Antibody Mutations Against an Arm DNA-Binding Domain-Containing Protein

The starting design is an antibody Fv lying across helices and strands of an Arm DNA-binding domain-containing protein from an uncultured Parasutterella species.

Target sequence: MILTSAIAIKKIKDDGRFTVSGCKGLQLRIEKGIKKFFLRYSVNGQRKTISLGSADSLSLADARALANDLLKRIALGEDPAEEKRLARKKAAEEKKRKQLTFSDAATQWVA

Starting design: VH: EVQLQQSGPELVKPGASVKISCKASGYMTSFFTMNWVKQSHGKSLEWIGDIYMFAGFASYNQKFKARATLTVDKSSSTAYMELRSLTSEDSAVYYCVKGDYDEEGDRILDVWGTGTTVTVSS VL: DIVMTQSPASLAVSLGQRATISCRASKSVKAFGGERLHWYQQKPGQPPKLLIYLASNLASGVPVRFSGSGSGTDFTLNIHPVEEEDVATYYCQHSVGGPLTFGSGTKLEIK

Structure prediction before any mutation:
């Protein structure tokens, strides 16, 4: 079933995952009465999903605009789900680099 | 690493408004939401709302919706929260908090701002 | 709104021992493929800091002596061994839907 209007989204009661028109990959997911918009996308052959927000506070028009803007940025090489993992990796590499530089200085002093 | 620098403390009279800023800096994208959280004098935390930094769409906790307005300036990576019709119960520390995606596509509150103390006194 | 209930309100633990903090949600926070429950540490005079996300994942830079467990409505934060620097207030928080809500906090002290 494809949801095409704000009225349809307001009326639907059944749990499930529903395609939302206006943006490829836009879904409404309903669990235990909670309605959330999600965006499915692919990066390097890997399928990913991110939450966009509750349908109670994010209108259909806003969900479409947000999803389309996200897809545009993803096409330019950004990946919302991956960026936090990369930031943690960079921080860990920087800590190791600083530790190595300090160890080299200490070795020169002992020698 | 991301840092969130908030504007300084505010002393205001009952009935007035306050507008708090939160400037994001460091390595980040424009995908994140800026969340606002109230902490009353050493007590529980209350979520006020969030706003998408790149799109400017805001959502609110119903408790605050009538009195709060969230905005962004995309070009300066700065978020704002305005709170109107202040009472003594609004005296608190207000935090901006980055909501960013994890590897499972959920948004978590991972970086907290420096905090802005608001004191409402007659 | 989902009400988050923490217990105990405060506890005192000897250095090197185990601290156990409970969080109970009024409604299941298992939704959309995961346990939408997070833990924060707030040391005196500081902002809160993310400790654990999605029930059991350690945030970047958090020591392995912190661990989270639980599912559905009942969650636990464990600290073992407790160290001086762990003096703080700990909060749970859910991200299922509606307003995000926090527990009332648990203050940890050293005996």
């Amino acid at each position: 079933m494809i949801l095409t209007s704000a009225i349809a989204i307001k009326k639907i009661k059944d749990d499930g995952r529903f395609t939302v028109s206006g943006c490829k990959g836009l879904q409404l997911r309903i669990e235990k009465g909670i309605k959330k918009f999600f965006l499915r996308y692919s990066v390097n052959g890997q399928r990913k999903t991110i939450s966009l927000g509750s349908a109670d506070s994010l209108s259909l028009a806003d969900a479409r605009a947000l999803a389309n803007d996200l897809l545009k940025r993803i096409a330019l090489g950004e990946d919302p789900a991956e960026e936090k993992r990369l930031a943690r990796k960079k921080a860990a590499e920087e800590k190791k680099r600083k530790q190595l530089t300090f160890s080299d200085a200490a070795t020169q002093w002992v020698a | 690493e991301v840092q969130l620098q908030q504007s300084g403390p505010e002393l205001v009279k009952p009935g007035a408004s306050v507008k708090i800023s939160c400037k994001a800096s460091g390595y980040m994208t424009s995908f994140f939401t800026m969340n606002w959280v109230k902490q009353s004098h050493g007590k529980s935390l209350e979520w006020i709302g969030d706003i998408y930094m790149f799109a400017g769409f805001a959502s609110y906790n119903q408790k605050f919706k009538a009195r709060a307005t969230l905005t962004v300036d995309k070009s300066s990576s700065t978020a704002y929260m305005e709170l109107r019709s202040l009472t003594s119960e609004d005296s608190a520390v207000y935090y901006c908090v980055k909501g960013d995606y994890d590897e499972e596509g959920d948004r978590i509150l991972d970086v907290w701002g420096t905090g802005t103390t608001v004191t409402v006194s007659s | 709104d989902i009400v988050m209930t923490q217990s105990p309100a405060s506890l005192a633990v000897s250095l090197g021992q185990r601290a156990t903090i409970s969080c109970r949600a009024s409604k299941s926070v298992k939704a959309f493929g995961g346990e939408r429950l997070h833990w924060y540490q707030q040391k005196p005079g500081q902002p809160p800091k993310l400790l654990i996300y999605l029930a059991s994942n350690l945030a970047s830079g958090v020591p392995v002596r912190f661990s989270g467990s639980g599912s559905g409505t009942d969650f636990t934060l464990n600290i073992h061994p407790v160290e001086e620097e762990d003096v703080a207030t700990y909060y749970c928080q859910h991200s299922v839907g509606g307003p995000l809500t926090f527990g009332s906090g648990t203050k940890l002290e050293i005996k």

Numbering runs sequentially along each chain rather than by an antibody scheme. Heavy-chain CDR-H1 and CDR-H2 rest mainly on the target's helices, CDR-H3 reaches the strand around target S51, and the light chain meets the strands around target K36. All structures and binding effects here are computed, not measured in a laboratory.

1. Heavy-chain E103 forms a salt bridge with target R88, and light-chain G97 grazes target I34 and K36. Where does the E103W/G97I variant land relative to the starting design? Prediction: below it. W103 packs against target T49 and I50, but the antibody shifts, losing the salt bridge and several backbone hydrogen bonds. The added bulk probably cannot repay those losses.

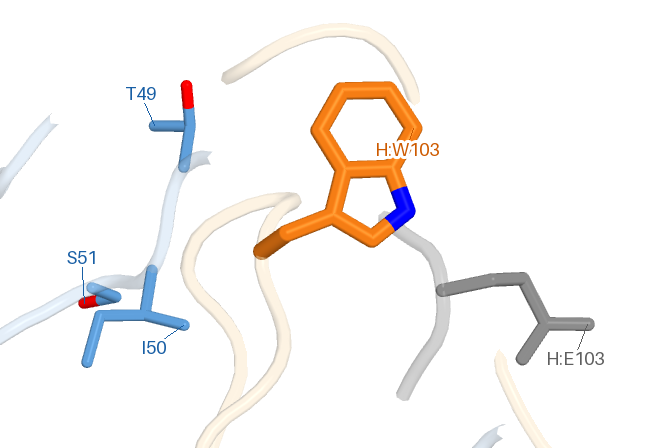
Heavy-chain E103W beside target T49, I50 and S51, with the old side chain gray, the new one orange and the target blue. Each close-up shows one of several predicted models, with close polar atoms joined by dashes; the text counts only contacts that most of the models share.

2. Heavy-chain F31 packs against target L70, R73, E78, P80 and E83, and heavy-chain S59 against target S57. Should F31V/S59Y be considered a gain-of-binding variant? Prediction: no, it loses binding. Y59 adds target L58 and D62, but V31 reaches only I50 and L70, and the shifted pose costs heavy-chain F54 its helix contacts. Valine may be too short here.

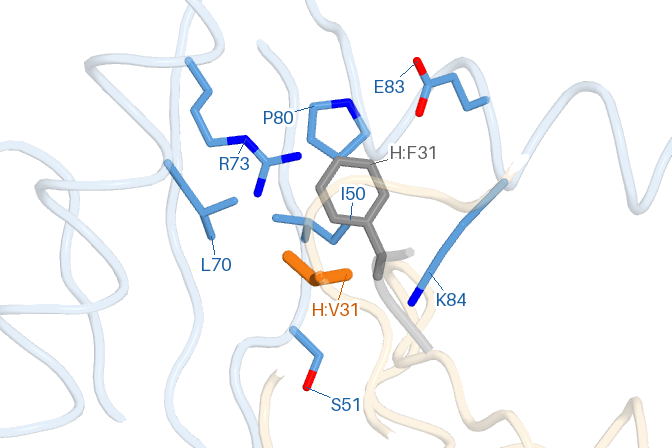
Heavy-chain F31V with target I50, L70, R73 and P80.

3. Heavy-chain T29 touches target E83, while heavy-chain Y101 packs against target I50 and P80 and hydrogen-bonds to the S51 backbone. After T29I and Y101Q, does the antibody bind more or less avidly? Prediction: much less avidly, it seems. The pose moves, I29 finds no lasting contact, and Q101 only brushes target S51 and K84. Losing the ring's broad packing surface is a plausible cause.

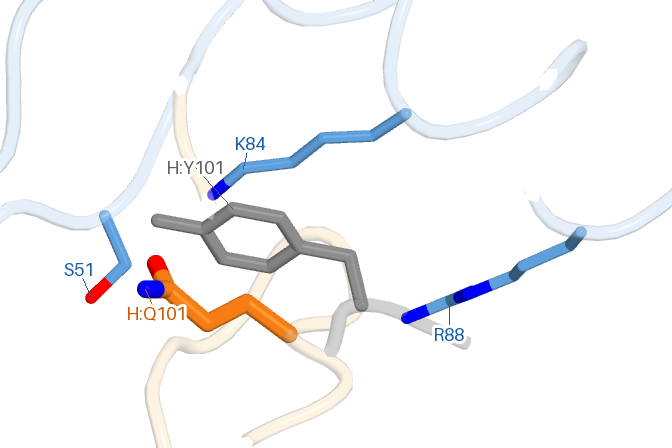
Heavy-chain Y101Q with target S51, K84 and R88.

4. Light-chain F32 lies across target R29, E31, I34, K36 and F38, while light-chain G97 skims I34 and K36. Would you expect F32L and G97E to loosen the antibody's hold? Prediction: yes, it loosens greatly. The complex cannot be modelled reliably, so the new contacts are unknown. Either the lost ring or a charged side chain replacing glycine could be responsible.

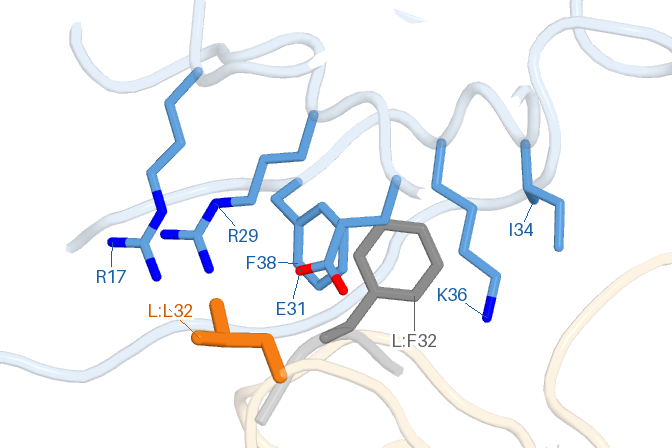
Light-chain F32L with target R29, E31, I34, K36 and F38.

5. Heavy-chain F31 sits against the patch around target L70 and P80, and the light-chain S95 backbone hydrogen-bonds to target K36. Where does F31L/S95N land relative to the starting design? Prediction: on par. L31 packs against target I50, L70 and P80, so leucine seems sufficient for this hydrophobic patch. N95 keeps the backbone bond, which needs no particular side chain.

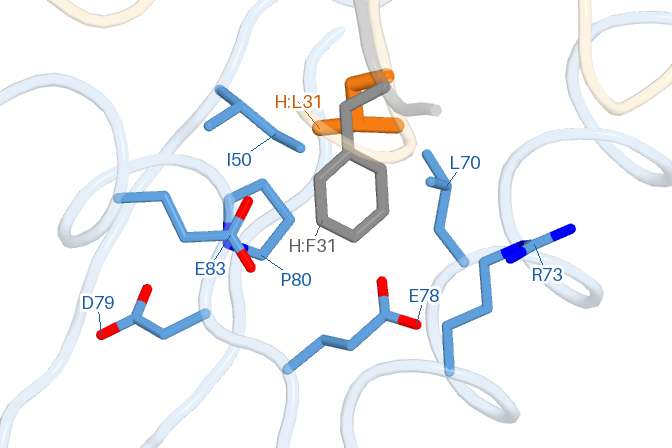
Heavy-chain F31L with target I50, L70, R73 and P80.

6. Heavy-chain T29 touches target E83, and heavy-chain F57 rests on target D62 and A65. Is T29Y/F57I a gain-of-binding variant? Prediction: yes, it gains binding. Y29 covers target E83 and K84, I57 adds target L66, and the heavy-chain S30 backbone now bonds to E83. Broader packing on both helices probably helps, though neither mutation is tested alone. Both carry forward into the best design so far.

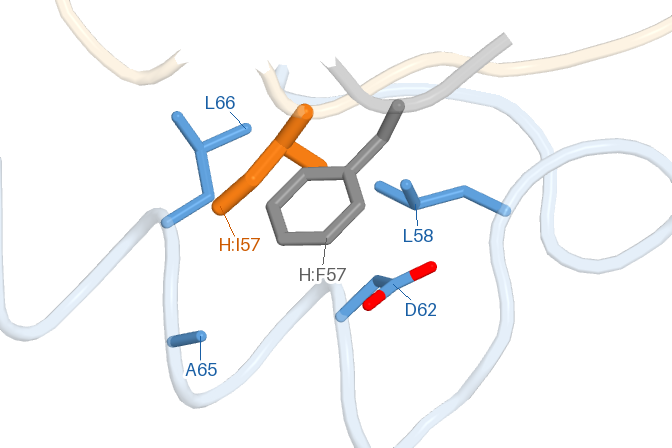
Heavy-chain F57I with target L58, D62, A65 and L66.

7. Heavy-chain F31 now contacts target L70, R73 and E78 through P80, while heavy-chain R107 only skirts target S51 through G53. After F31L and R107P, is binding more or less avid? Prediction: more avid, it seems. L31 again packs against target I50, L70 and P80, whereas P107 makes no sustained contact. Proline may stiffen CDR-H3, but the contacts do not explain the gain. Both mutations join the best design so far.

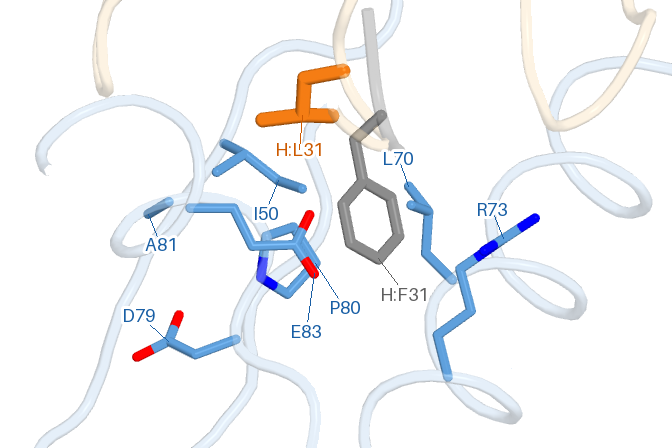
Heavy-chain F31L with target I50, L70, P80 and E83.

8. Heavy-chain S30 hydrogen-bonds to target E83 through backbone and side chain, and heavy-chain Y101 packs against target S51 and K84. Would you expect S30D and Y101F to loosen the hold? Prediction: yes, considerably. D30 trades the E83 bonds for a salt bridge with target R73, while F101 packs against target I50 and K84. Aspartate may suit this acidic neighborhood poorly, though the missing tyrosine hydroxyl could also matter.

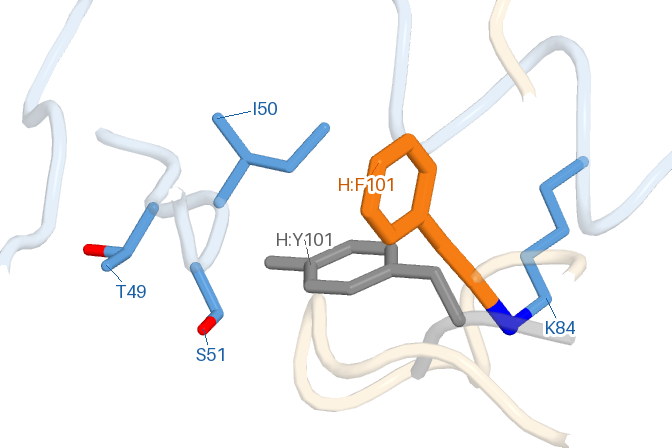
Heavy-chain Y101F with target T49, I50, S51 and K84.

9. Heavy-chain M28 has no regular target partner, and heavy-chain D106 forms a salt bridge with target K36. Where does M28S/D106S land relative to the best design so far? Prediction: far below it. S106 keeps a hydrogen bond to K36, but heavy-chain S30 loses target E83 and heavy-chain L31 loses target I50. Methionine may help shape CDR-H1, although the lost charge pair is also a suspect.

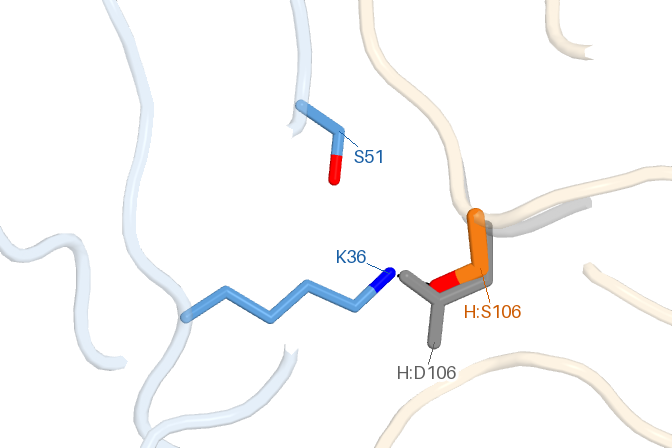
Heavy-chain D106S with target K36 and S51.

10. Heavy-chain M28 stays clear of the target, while heavy-chain S30 bonds to target E83. Should M28S/S30D count as a gain-of-binding variant? Prediction: no, it loses binding. D30 pairs with target R73 but sits near the like-charged E78, and heavy-chain L31 again loses target I50. Repulsion and a disturbed loop may both contribute.

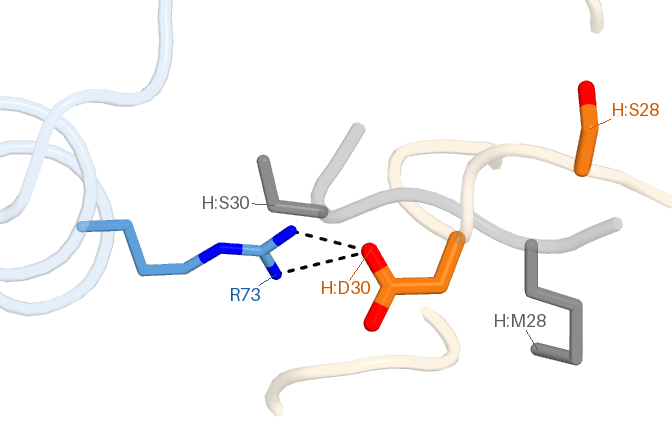
Heavy-chain S30D and M28S with target R73.

11. Heavy-chain D106 pairs with target K36, which light-chain S95 now only brushes. After D106S and S95N, does the antibody bind more or less avidly? Prediction: apparently neither; binding looks unchanged. S106 keeps only faint contact, while the N95 backbone hydrogen-bonds to K36. The salt bridge seems dispensable, unless that bond compensates, which casts suspicion on heavy-chain M28S in variant 9.

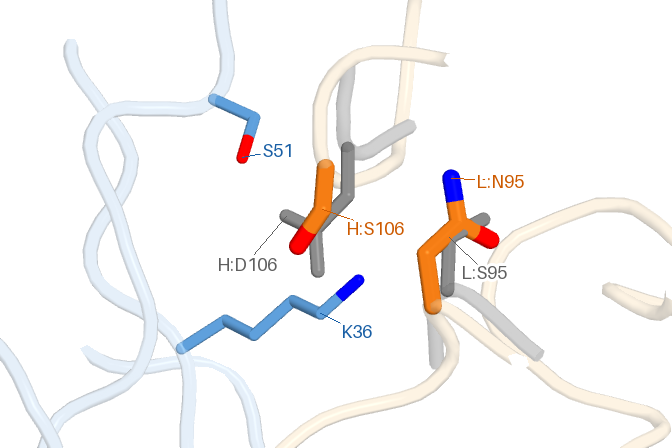
Heavy-chain D106S and light-chain S95N with target K36 and S51.

12. Heavy-chain Y29 lies along target E83, K84 and A87, and heavy-chain D106 pairs with target K36. Would you expect Y29S and D106S to loosen the hold? Prediction: yes, it loosens. S29 hardly reaches E83, and S106 hardly reaches K36. Since variant 11 tolerates D106S, the lost tyrosine packing is the likelier cause.

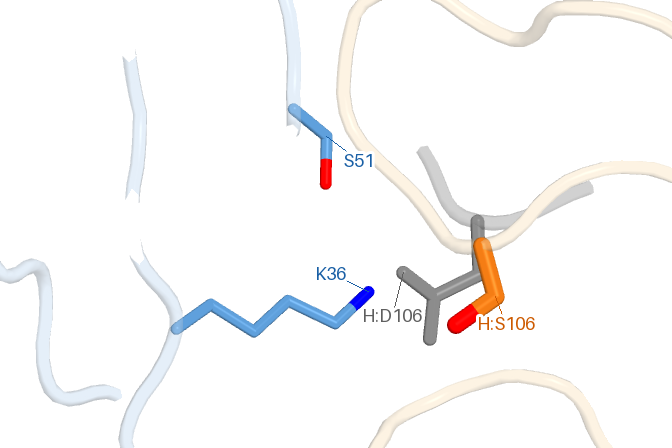
Heavy-chain D106S with target K36 and S51.

13. Heavy-chain Y52 hydrogen-bonds to the target L52 backbone and packs against target L66, while heavy-chain I57 covers target D62, A65 and L66. Where does Y52F/I57Y land relative to the best design so far? Prediction: far below it. Y57 adds a hydrogen bond to target D69, but F52 has no hydroxyl for the backbone. That loss, or crowding by the larger Y57, may outweigh the addition.

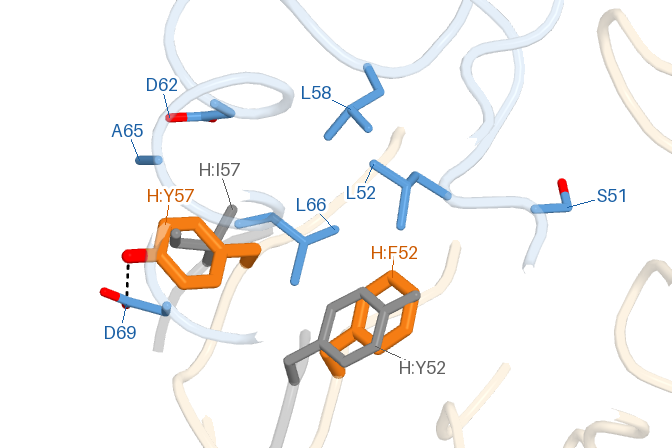
Heavy-chain I57Y and Y52F with target L52, D62, A65, L66 and D69.

14. Heavy-chain Y27 touches target A87, and light-chain F32 spans target R29, E31, I34, K36 and F38. Is Y27W/F32Y a gain-of-binding variant? Prediction: no, it loses binding heavily. W27 finds no stable partner. Y32 hydrogen-bonds to the backbone of target R29, E31 and I34 but stops packing against R29 and I34. Burying a hydroxyl there may be costly, though tryptophan could share the blame.

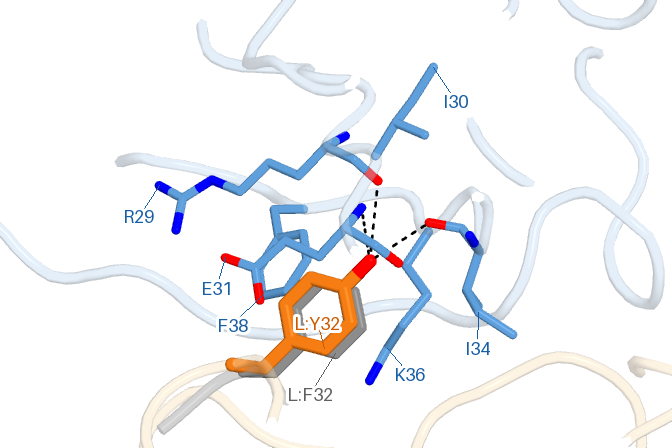
Light-chain F32Y with target R29, E31, I34, K36 and F38.

The best design overall is variant 7, carrying heavy-chain T29Y, F31L, F57I and R107P. Its interface is confidently modelled, and its predicted binding far exceeds that of the starting design.

Final design: VH: EVQLQQSGPELVKPGASVKISCKASGYMYSLFTMNWVKQSHGKSLEWIGDIYMFAGIASYNQKFKARATLTVDKSSSTAYMELRSLTSEDSAVYYCVKGDYDEEGDPILDVWGTGTTVTVSS VL: DIVMTQSPASLAVSLGQRATISCRASKSVKAFGGERLHWYQQKPGQPPKLLIYLASNLASGVPVRFSGSGSGTDFTLNIHPVEEEDVATYYCQHSVGGPLTFGSGTKLEIK

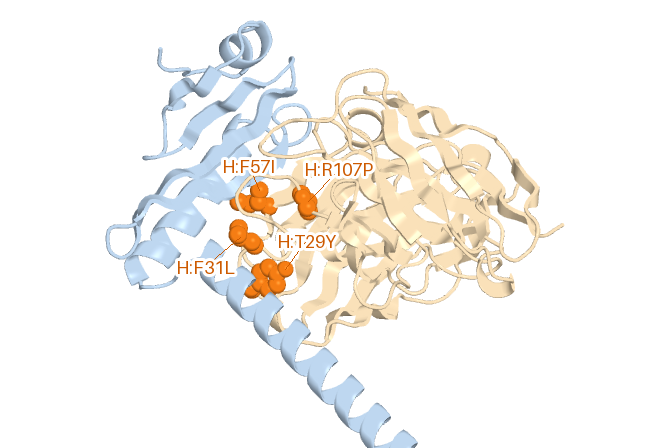
The final complex, with the target pale blue, the antibody pale orange and the mutated side chains as orange spheres.

On the target's helices, the predictions favor heavy-chain tyrosine at 29 along target E83, K84 and A87, a hydrogen-bonding serine at 30 beside E83, leucine at 31 against L70 and P80, and isoleucine at 57 against A65 and L66. Along the strands, they favor heavy-chain Y52 bonding to the target L52 backbone, heavy-chain Y101 against target S51, and light-chain F32 over target I34 and F38. They also favor keeping heavy-chain M28 and adopting P107, perhaps for loop shape, while the salt bridge to target K36 appears negotiable.

The predictions weigh against small side chains at heavy-chain 29 and 31, aspartate at heavy-chain 30, bulky or charged replacements for light-chain G97, and even conservative swaps of the three strand-facing aromatics. Because every variant pairs two mutations, each single-position preference remains an inference.